Target, a GIY-YIG nuclease family protein: MKGSYILIAEIDKPKRIKIGKLGEIYFKKGYYAYVGSALNSLEKRIGRHIRKEKKIRWHIDYLLQHASIKKIFYKEGDEREECMIASKFDLNYIPKFGSSDCNCKSHLFYSKNMVSIEKIIKKIGMKEWVKN

Starting antibody Fv, numbered sequentially along each chain: VH: EVQLVESGAEVKKPGSSVKVSCKASGDSFSRAAISWVRQAPGQGLEWMGGIFPLFNEINYAQKFQGRVTITADESTSTAYMELSSLRSEDTAVYYCARTPDIADFRFVFYGPFYVWGQGTTVTVSS VL: QSALTQPASVSGSLGQSVTISCTGSSSNIGKFDDVSWYQQHPGKAPNLMIYDDIRPSGVSNRFSGSKSGNTASLTISGLQAEDEADYYCSSEATKDTWVFGGGTKLTVL

This is the structural model for those sequences.
């Protein structure tokens, strides 16, 4: 199926992570919401993000080597909605993370509290992805 | 050590413009933001806006939107703030301030202001 | 008026402690964990003393910061004459903007 998704990943201790050509970026302890889309298959894209063994291609790939995925949400659709979804996040963010091909300020948002992220996701109306 | 050096004092007429420069040294210019903060005589600090050169991201306080232009020149490691349509209440000291590098644990977008320029006095009088 | 409220002045005797408050709202201090405090002596640029609960290198351990709800506090212990200055708090107000408190004049008696 086609659609948009959100990964909620946890950084359990503060870390400096090299994010490709952007260089080292400091990541605070807490929760990070990554907004993405899959134009071919949500199942394959989400499966790739869950896998630790993969060819590093995107900013999110670097982060996921150091963070654990806690929850995943999705929304079916034929259109690219990731920038519209990202615009709903009034949270701190890592500038231009995963948004090099759009006008969004970022696709990666931060909160100390997962509940703050989940409230926004519920307001958007996304469904939880069952991992097992 | 990170340092910021601003351009010299200016005396301006109402209705004119002023452009203040802020030359940064001691860090990687593009990897941290520069903010502009002003202080009228006997008054508090007021954030005007900032620029993050790595991403070419610029943001302004709403009060100054339409009158302020912030730019940066990576080749000279220099940021600029231009304020147009000057009036007497724009008489102030104009500071530039530098954030930590984006890889520093202290980094927050457009702040905190951990290094400050010496200030540029702009006097608007008729 | 300032988005963050500080008392106009506070005073304390040498060797004692003072606390300066900074009250905002759920749209700034209550939302973001990045309150910072600046000391400014007359005729000088401001100097960062605290951000969040972290003291920059070179700042005395007599300075500490805390936050509860919409209120942040700067505490200065063991007051010294050189602590006499203006103190400003600052916070993110919305994504990508910053606000300052109106400032507090500290007098050391």
């Amino acid at each position: 199926m086609k659609g948009s998704y959100i990964l909620i990943a946890e950084i359990d201790k503060p870390k400096r992570i090299k994010i490709g050509k952007l260089g080292e970026i400091y990541f605070k302890k807490g929760y990070y919401a990554y907004v993405g889309s899959a134009l071919n298959s949500l199942e394959k894209r989400i499966g790739r993000h869950i896998r630790k063994e993969k060819k590093i291609r995107w900013h999110i790939d670097y982060l996921l080597q150091h963070a654990s995925i806690k929850k995943i949400f999705y929304k079916e659709g034929d259109e690219r909605e990731e920038c519209m979804i990202a615009s709903k996040f009034d949270l701190n963010y890592i500038p231009k993370f995963g948004s090099s091909d759009c006008n969004c300020k970022s696709h990666l948002f931060y909160s100390k509290n997962m509940v703050s992220i989940e409230k926004i996701i519920k307001k958007i109306g996304m469904k939880e992805w069952v991992k097992n | 050590e990170v340092q910021l050096v601003e351009s010299g004092a200016e005396v301006k007429k109402p209705g004119s413009s002023v452009k203040v420069s802020c030359k940064a040294s001691g860090d990687s210019f593009s990897r941290a933001a520069i903010s502009w903060v002003r202080q009228a005589p006997g008054q508090g600090l007021e954030w005007m806006g900032g620029i993050f050169p790595l991403f070419n991201e610029i943001n302004y306080a709403q009060k100054f939107q339409g009158r302020v232009t912030i730019t940066a020149d990576e080749s000279t490691s220099t940021a600029y703030m231009e304020l147009s349509s000057l009036r007497s209440e724009d008489t102030a000291v104009y500071y530039c301030a530098r954030t930590p590098d984006i890889a520093d644990f202290r980094f927050v977008f457009y702040g905190p202001f951990y290094v400050w320029g010496q200030g540029t006095t702009v006097t608007v009088s008729s | 008026q300032s988005a963050l409220t500080q008392p106009a002045s506070v005073s304390g005797s040498l060797g004692q402690s003072v606390t300066i408050s900074c009250t905002g709202s759920s749209s700034n201090i209550g939302k973001f964990d990045d309150v910072s405090w600046y000391q400014q002596h007359p005729g000088k640029a401001p100097n960062l003393m605290i951000y969040d609960d972290i003291r920059p290198s070179g700042v005395s351990n007599r300075f500490s910061g805390s936050k509860s709800g919409n209120t942040a506090s700067l505490t200065i212990s063991g007051l010294q004459a050189e602590d006499e200055a203006d103190y400003y708090c600052s916070s993110e107000a919305t994504k990508d903007t910053w606000v300052f408190g109106g400032g507090t004049k500290l007098t050391v008696l």

All structures and binding effects described here are computed and would need to be confirmed by experiment.

## Variant 1: light K31→Y

Light K31, in CDR-L1, lies against target D90, forming a salt bridge with its side chain and a hydrogen bond to its backbone. The K31→Y mutation is predicted to compromise affinity, so the starting design remains the baseline. The variant cannot be placed reliably on the target. A likely cause is that neutral tyrosine cannot replace the charge pairing with the aspartate.

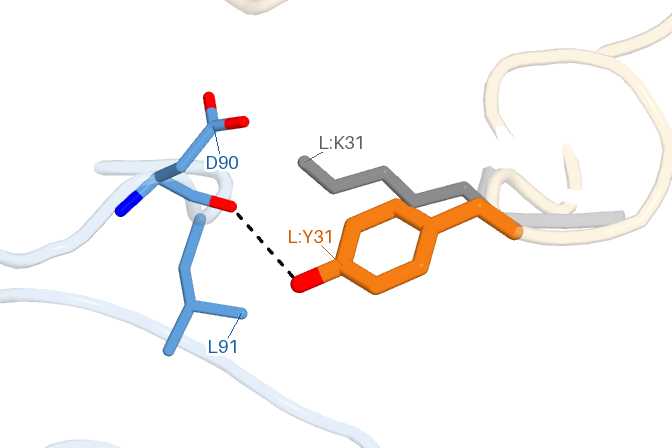
Light K31→Y near target D90 and L91, with the old side chain in gray, the new one in orange and target residues in blue. Only one of the repeated predictions is pictured each time, with dashes for its possible hydrogen bonds; the text goes by what most predictions agree on, which may be fewer bonds.

## Variant 2: light K31→I

The same lysine, the partner of target D90, becomes a branched hydrophobic residue. K31→I is flagged as probably looser than the baseline in the predictions and is set aside. No dependable binding geometry emerges. Aromatic and aliphatic replacements both fare worse, which suggests that this site favors lysine's charged, hydrogen-bonding tip.

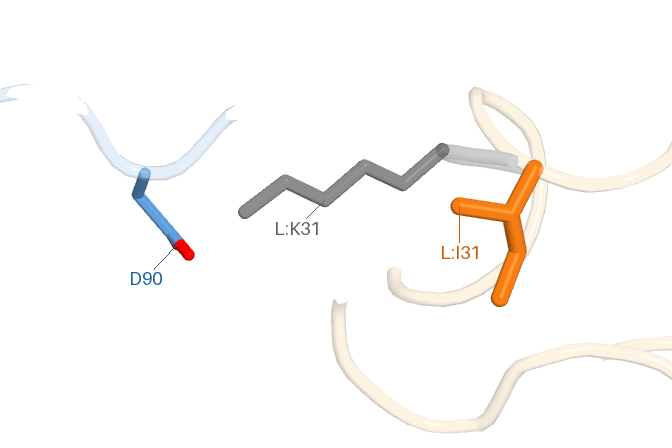
Light K31→I beside target D90.

## Variant 3: heavy F55→M

Heavy F55, in CDR-H2, rests on target L22, P95 and K96. Calculations indicate that F55→M disfavors complex formation, and phenylalanine stays. The contacts of the methionine are uncertain. Although it is also hydrophobic, its flexible chain may cover this patch less well than a broad, rigid ring.

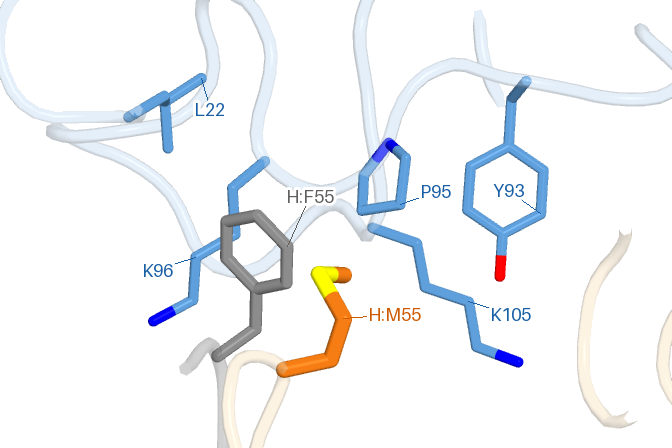
Heavy F55→M with target L22, Y93, P95, K96 and K105.

## Variant 4: heavy A103→N

Heavy A103, in CDR-H3, sits against target E24. The A103→N variant is predicted to engage the target less strongly than the baseline and is dropped. Its bound arrangement is unresolved, but the larger, polar amide may be hard to accommodate where a methyl group fits.

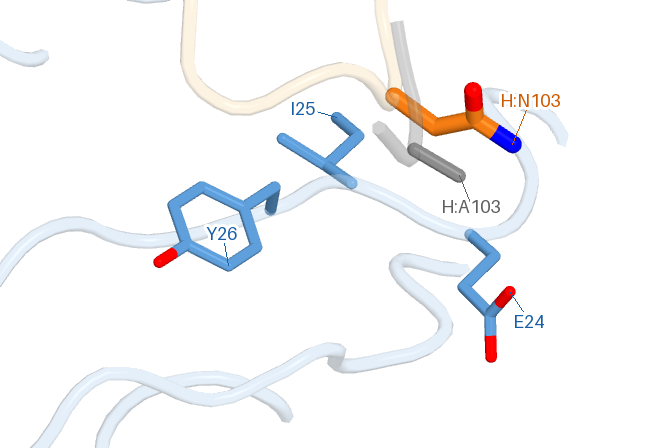
Heavy A103→N alongside target E24, I25 and Y26.

## Variant 5: light D33→E

Light D33, in CDR-L1, contacts target K112 and forms a salt bridge with it. The D33→E mutation is expected to spare affinity, and the baseline keeps aspartate.

The longer glutamate still touches target K112 but loses the salt bridge. Elsewhere, light D34 gains a salt bridge with target K28, and heavy F109 gains packing against target N92 and I94. These changes may offset one another.

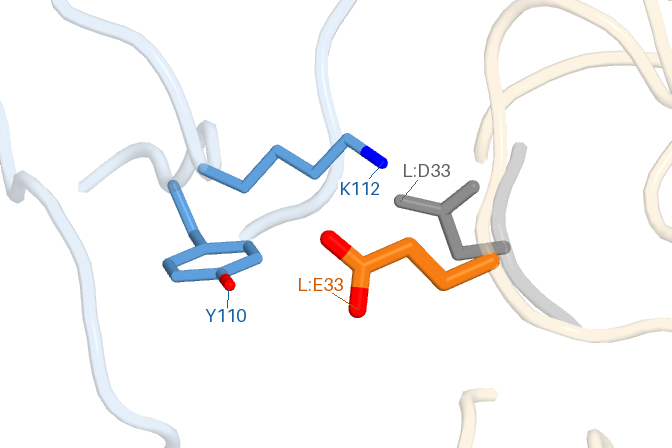
Light D33→E near target Y110 and K112.

## Variant 6: heavy R31→Q

Heavy R31, in CDR-H1, hydrogen-bonds to the backbone of target strand residues L22 and E24. The predictions flag R31→Q as probably looser than the baseline, so arginine is retained. The modelled complex is too uncertain to assign new contacts. Glutamine can donate hydrogen bonds, but it plausibly lacks the reach and broad donor group with which arginine spans these backbone carbonyls.

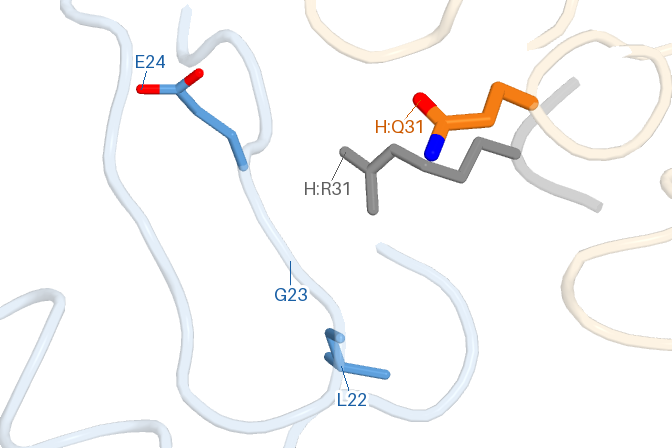
Heavy R31→Q beside target L22, G23 and E24.

## Variant 7: heavy F55→E

An acidic side chain replaces the ring that covers target L22, P95 and K96. According to the calculations, F55→E disfavors complex formation, and it is not adopted. Glutamate could in principle pair with target K96, but no trustworthy structure supports this. Together with the methionine result, the outcome suggests that the patch prefers aromatic packing.

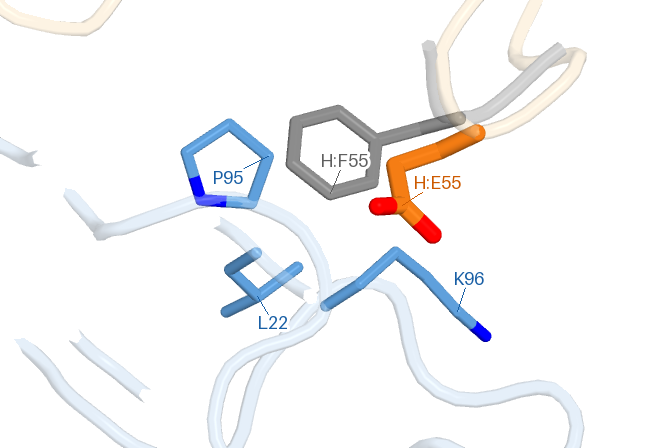
Heavy F55→E with target L22, P95 and K96.

## Variant 8: light K95→E

Light K95, in CDR-L3, has no persistent contact with the target in the baseline. The K95→E variant is modelled as binding less strongly, and lysine stays. No clear binding mode is obtained, and the baseline contacts do not explain the loss. One possibility is that the reversed charge is unfavorable in the vicinity of target D90.

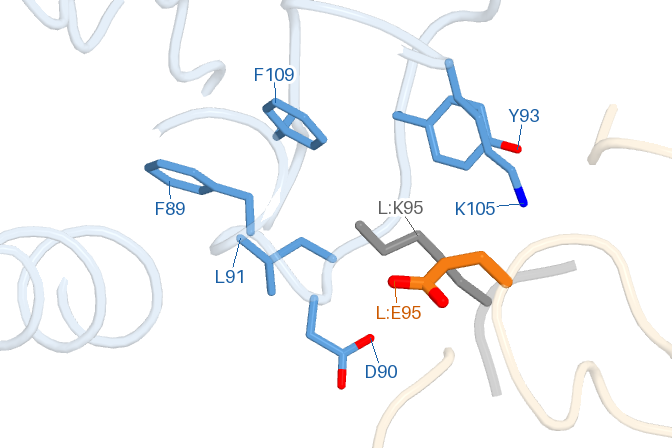
Light K95→E with target residues including F89, D90, L91, Y93 and K105.

## Variant 9: heavy R106→P

Heavy R106 lies in CDR-H3 and makes no lasting contact with the target. The R106→P mutation is predicted to boost affinity and is carried forward as the new baseline.

Proline settles against target Y26 and K28. Light F32 gains contact with target L91, and light D33 uses its backbone to hydrogen-bond to target K28 and N92. In exchange, heavy F105 leaves target Y26, light K31 loses its hydrogen bond to the target D90 backbone, and light D33 loses its salt bridge with target K112. The benefit may come from replacing a positive charge near target K28 with a neutral side chain that can pack there.

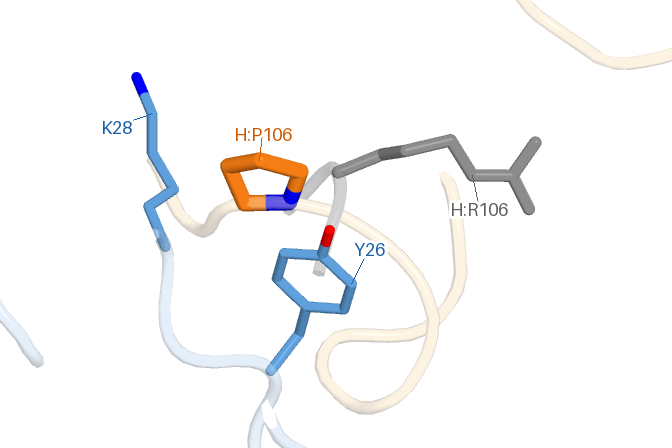
Heavy R106→P near target Y26 and K28, with the previous binder superimposed on the new pose.

## Variant 10: heavy V108→L

Heavy V108, in CDR-H3, only grazes target N92. V108→L is flagged as probably indistinguishable from the baseline in predicted binding, and valine is kept. Leucine finds no consistent partner, while neighboring heavy F107 trades contact with target P95 for target Y110. Position 108 appears peripheral enough to tolerate a modest increase in size.

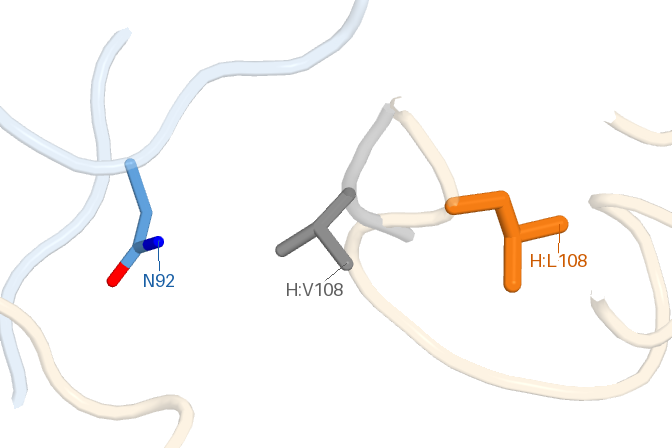
Heavy V108→L near target N92.

## Variant 11: heavy P106→H

Heavy P106, which rests against target Y26 and K28, becomes histidine. Calculations indicate that P106→H is neutral toward complex formation, so proline remains. Histidine preserves those contacts and also reaches target Y110, while the light D33 backbone loses its hydrogen bond to target N92. Proline's rigidity therefore seems unnecessary for the advantage over arginine.

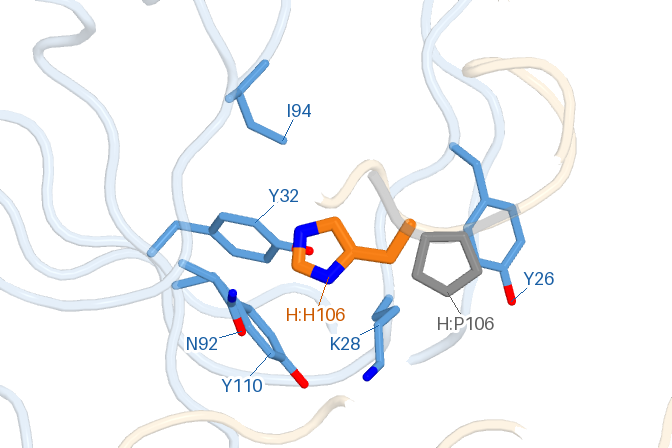
Heavy P106→H among target Y26, K28, Y32, N92, I94 and Y110.

## Variant 12: heavy P106→L

Leucine now takes the place of the proline against target Y26 and K28. The P106→L variant is predicted to engage the target about as strongly as the baseline, which is unchanged. Leucine retains the contact with target K28 but not with Y26. Proline, histidine and leucine differ in shape, so their shared advantage over arginine plausibly lies in carrying little or no charge beside the target lysine.

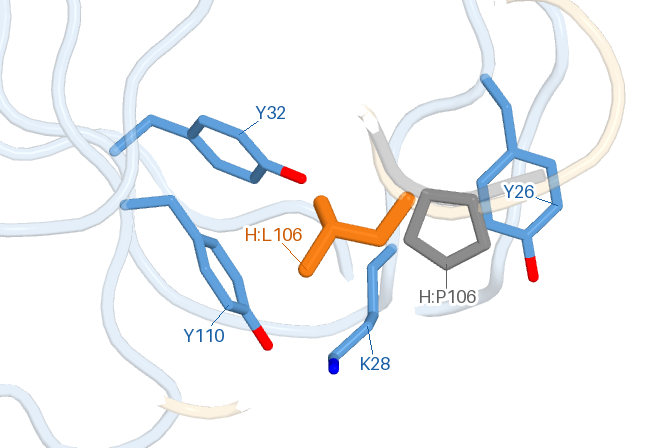
Heavy P106→L with target Y26, K28, Y32 and Y110.

## Variant 13: heavy I102→T

Heavy I102, in CDR-H3, packs against target I25 and makes a backbone-to-backbone hydrogen bond with target Y26. The I102→T mutation severely compromises predicted affinity and is rejected. The calculations yield no credible bound structure. Threonine keeps the branched shape but introduces a hydroxyl, which may be costly to bury beside target I25 and may unsettle the backbone pairing.

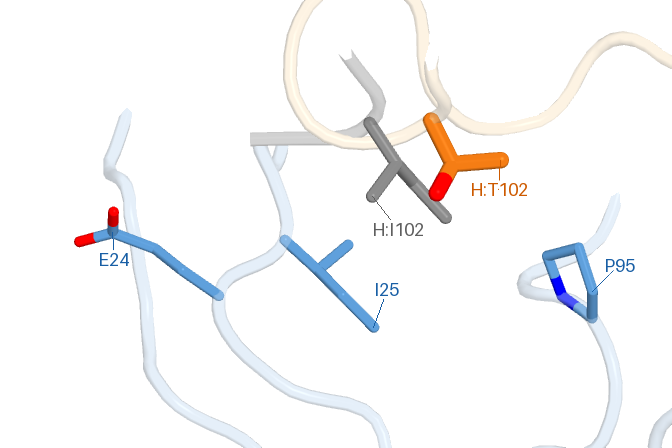
Heavy I102→T near target E24, I25 and P95.

## Variant 14: heavy I102→P

The same isoleucine, with its side chain on target I25 and its backbone bonded to target Y26, becomes proline. The predictions flag I102→P as probably indistinguishable from the baseline, and isoleucine is retained.

Proline loses the packing but keeps the hydrogen bond, presumably through its carbonyl, since it has no amide hydrogen. Heavy F107 takes up contact with target I25, and heavy A103 gains a main-chain hydrogen bond with the target E24 backbone. The contrast with threonine suggests that a smaller residue is tolerated if it is nonpolar and its neighbors compensate.

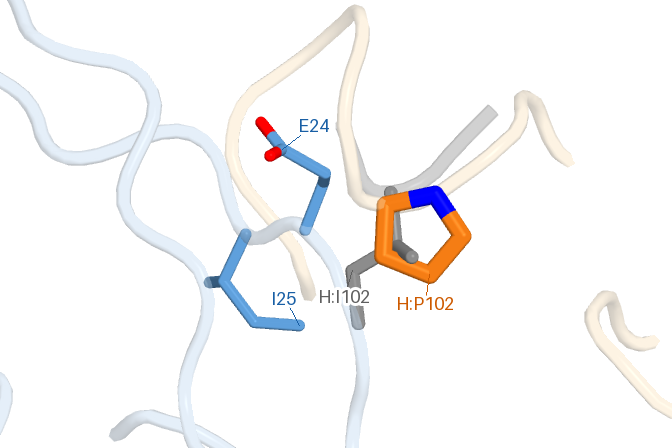
Heavy I102→P beside target E24 and I25.

## Variant 15: light E92→K

Light E92, in CDR-L3, hydrogen-bonds to target N92. Calculations indicate that E92→K favors complex formation, and it joins heavy R106→P in the baseline.

Lysine also hydrogen-bonds to target N92 and additionally lies against it. New hydrogen bonds link heavy N59 to target K105 and light K95 to the target F89 backbone, and light D34 forms a salt bridge with target K28. Light K31 loses its packing on target D90, and the light D33 backbone releases target K28 and N92. An asparagine amide can partner either a donor or an acceptor, so the gain may reflect the added packing and the rearranged polar contacts.

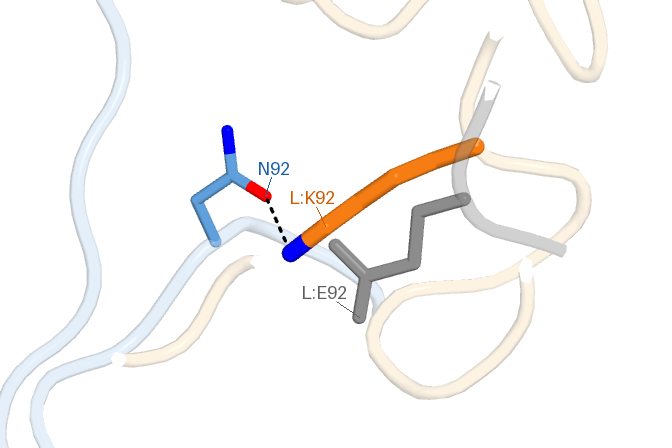
Light E92→K beside target N92.

## Variant 16: heavy F109→Q

Heavy F109, in CDR-H3, touches target Y93 and P95 in the starting design but rests on target N92 in the current baseline. The F109→Q variant is predicted to engage the target more strongly and becomes the baseline.

Glutamine packs against target Y93 and hydrogen-bonds to its backbone. Light K31 also recovers its packing on target D90 and its hydrogen bond to that residue's backbone. The amide probably suits this loop because it can satisfy a main-chain polar group, which a phenyl ring cannot.

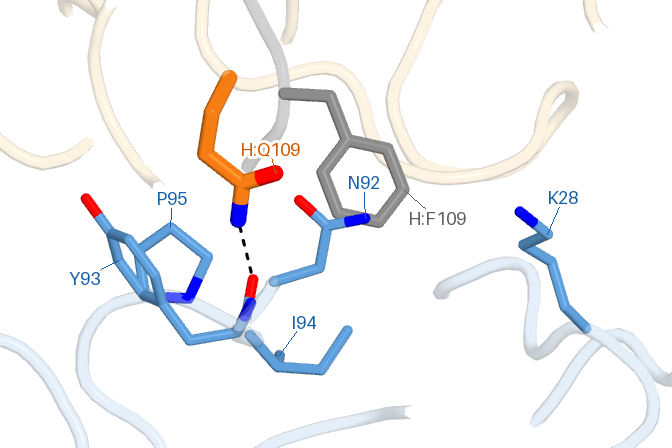
Heavy F109→Q with target K28, N92, Y93, I94 and P95.

## Final design and target preferences

The best design carries heavy R106→P + heavy F109→Q + light E92→K. Its predicted binding is far better than that of the starting design, and its interface is modelled with confidence.

Final sequence: VH: EVQLVESGAEVKKPGSSVKVSCKASGDSFSRAAISWVRQAPGQGLEWMGGIFPLFNEINYAQKFQGRVTITADESTSTAYMELSSLRSEDTAVYYCARTPDIADFPFVQYGPFYVWGQGTTVTVSS VL: QSALTQPASVSGSLGQSVTISCTGSSSNIGKFDDVSWYQQHPGKAPNLMIYDDIRPSGVSNRFSGSKSGNTASLTISGLQAEDEADYYCSSKATKDTWVFGGGTKLTVL

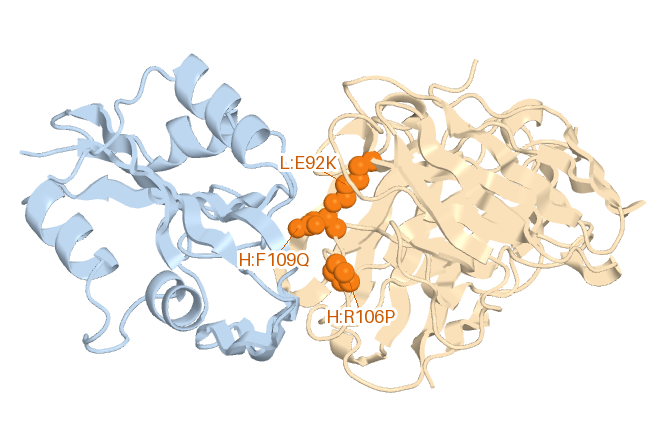
The final complex, with the target in pale blue, the binder in pale orange and the side chains that differ from the start as orange spheres.

Along the target strand from L22 to Y26, the predictions favor backbone hydrogen bonding supported by close packing. This means arginine at heavy 31, a small residue such as alanine at heavy 103, and a nonpolar residue at heavy 102, where isoleucine and proline both serve. They also favor an aromatic ring at heavy 55 over target P95 and K96, and a largely uncharged residue at heavy 106 beside target K28.

Along the target loop from F89 to Y93, the predictions favor polar side chains that both pack and hydrogen-bond. Lysine at light 31 pairs with target D90, lysine at light 92 meets target N92, and glutamine at heavy 109 reaches the target Y93 backbone. Lysine is also preferred at light 95, which in the final model lies against target D90, L91 and Y93. Light 33 and heavy 108 tolerate the conservative changes tested.

The predictions argue most strongly against threonine at heavy 102. They also disfavor removing the charge at light 31, placing glutamate at light 92 or 95, shortening heavy R31 to glutamine, enlarging heavy A103 to asparagine, giving up the ring at heavy 55, and keeping arginine at heavy 106.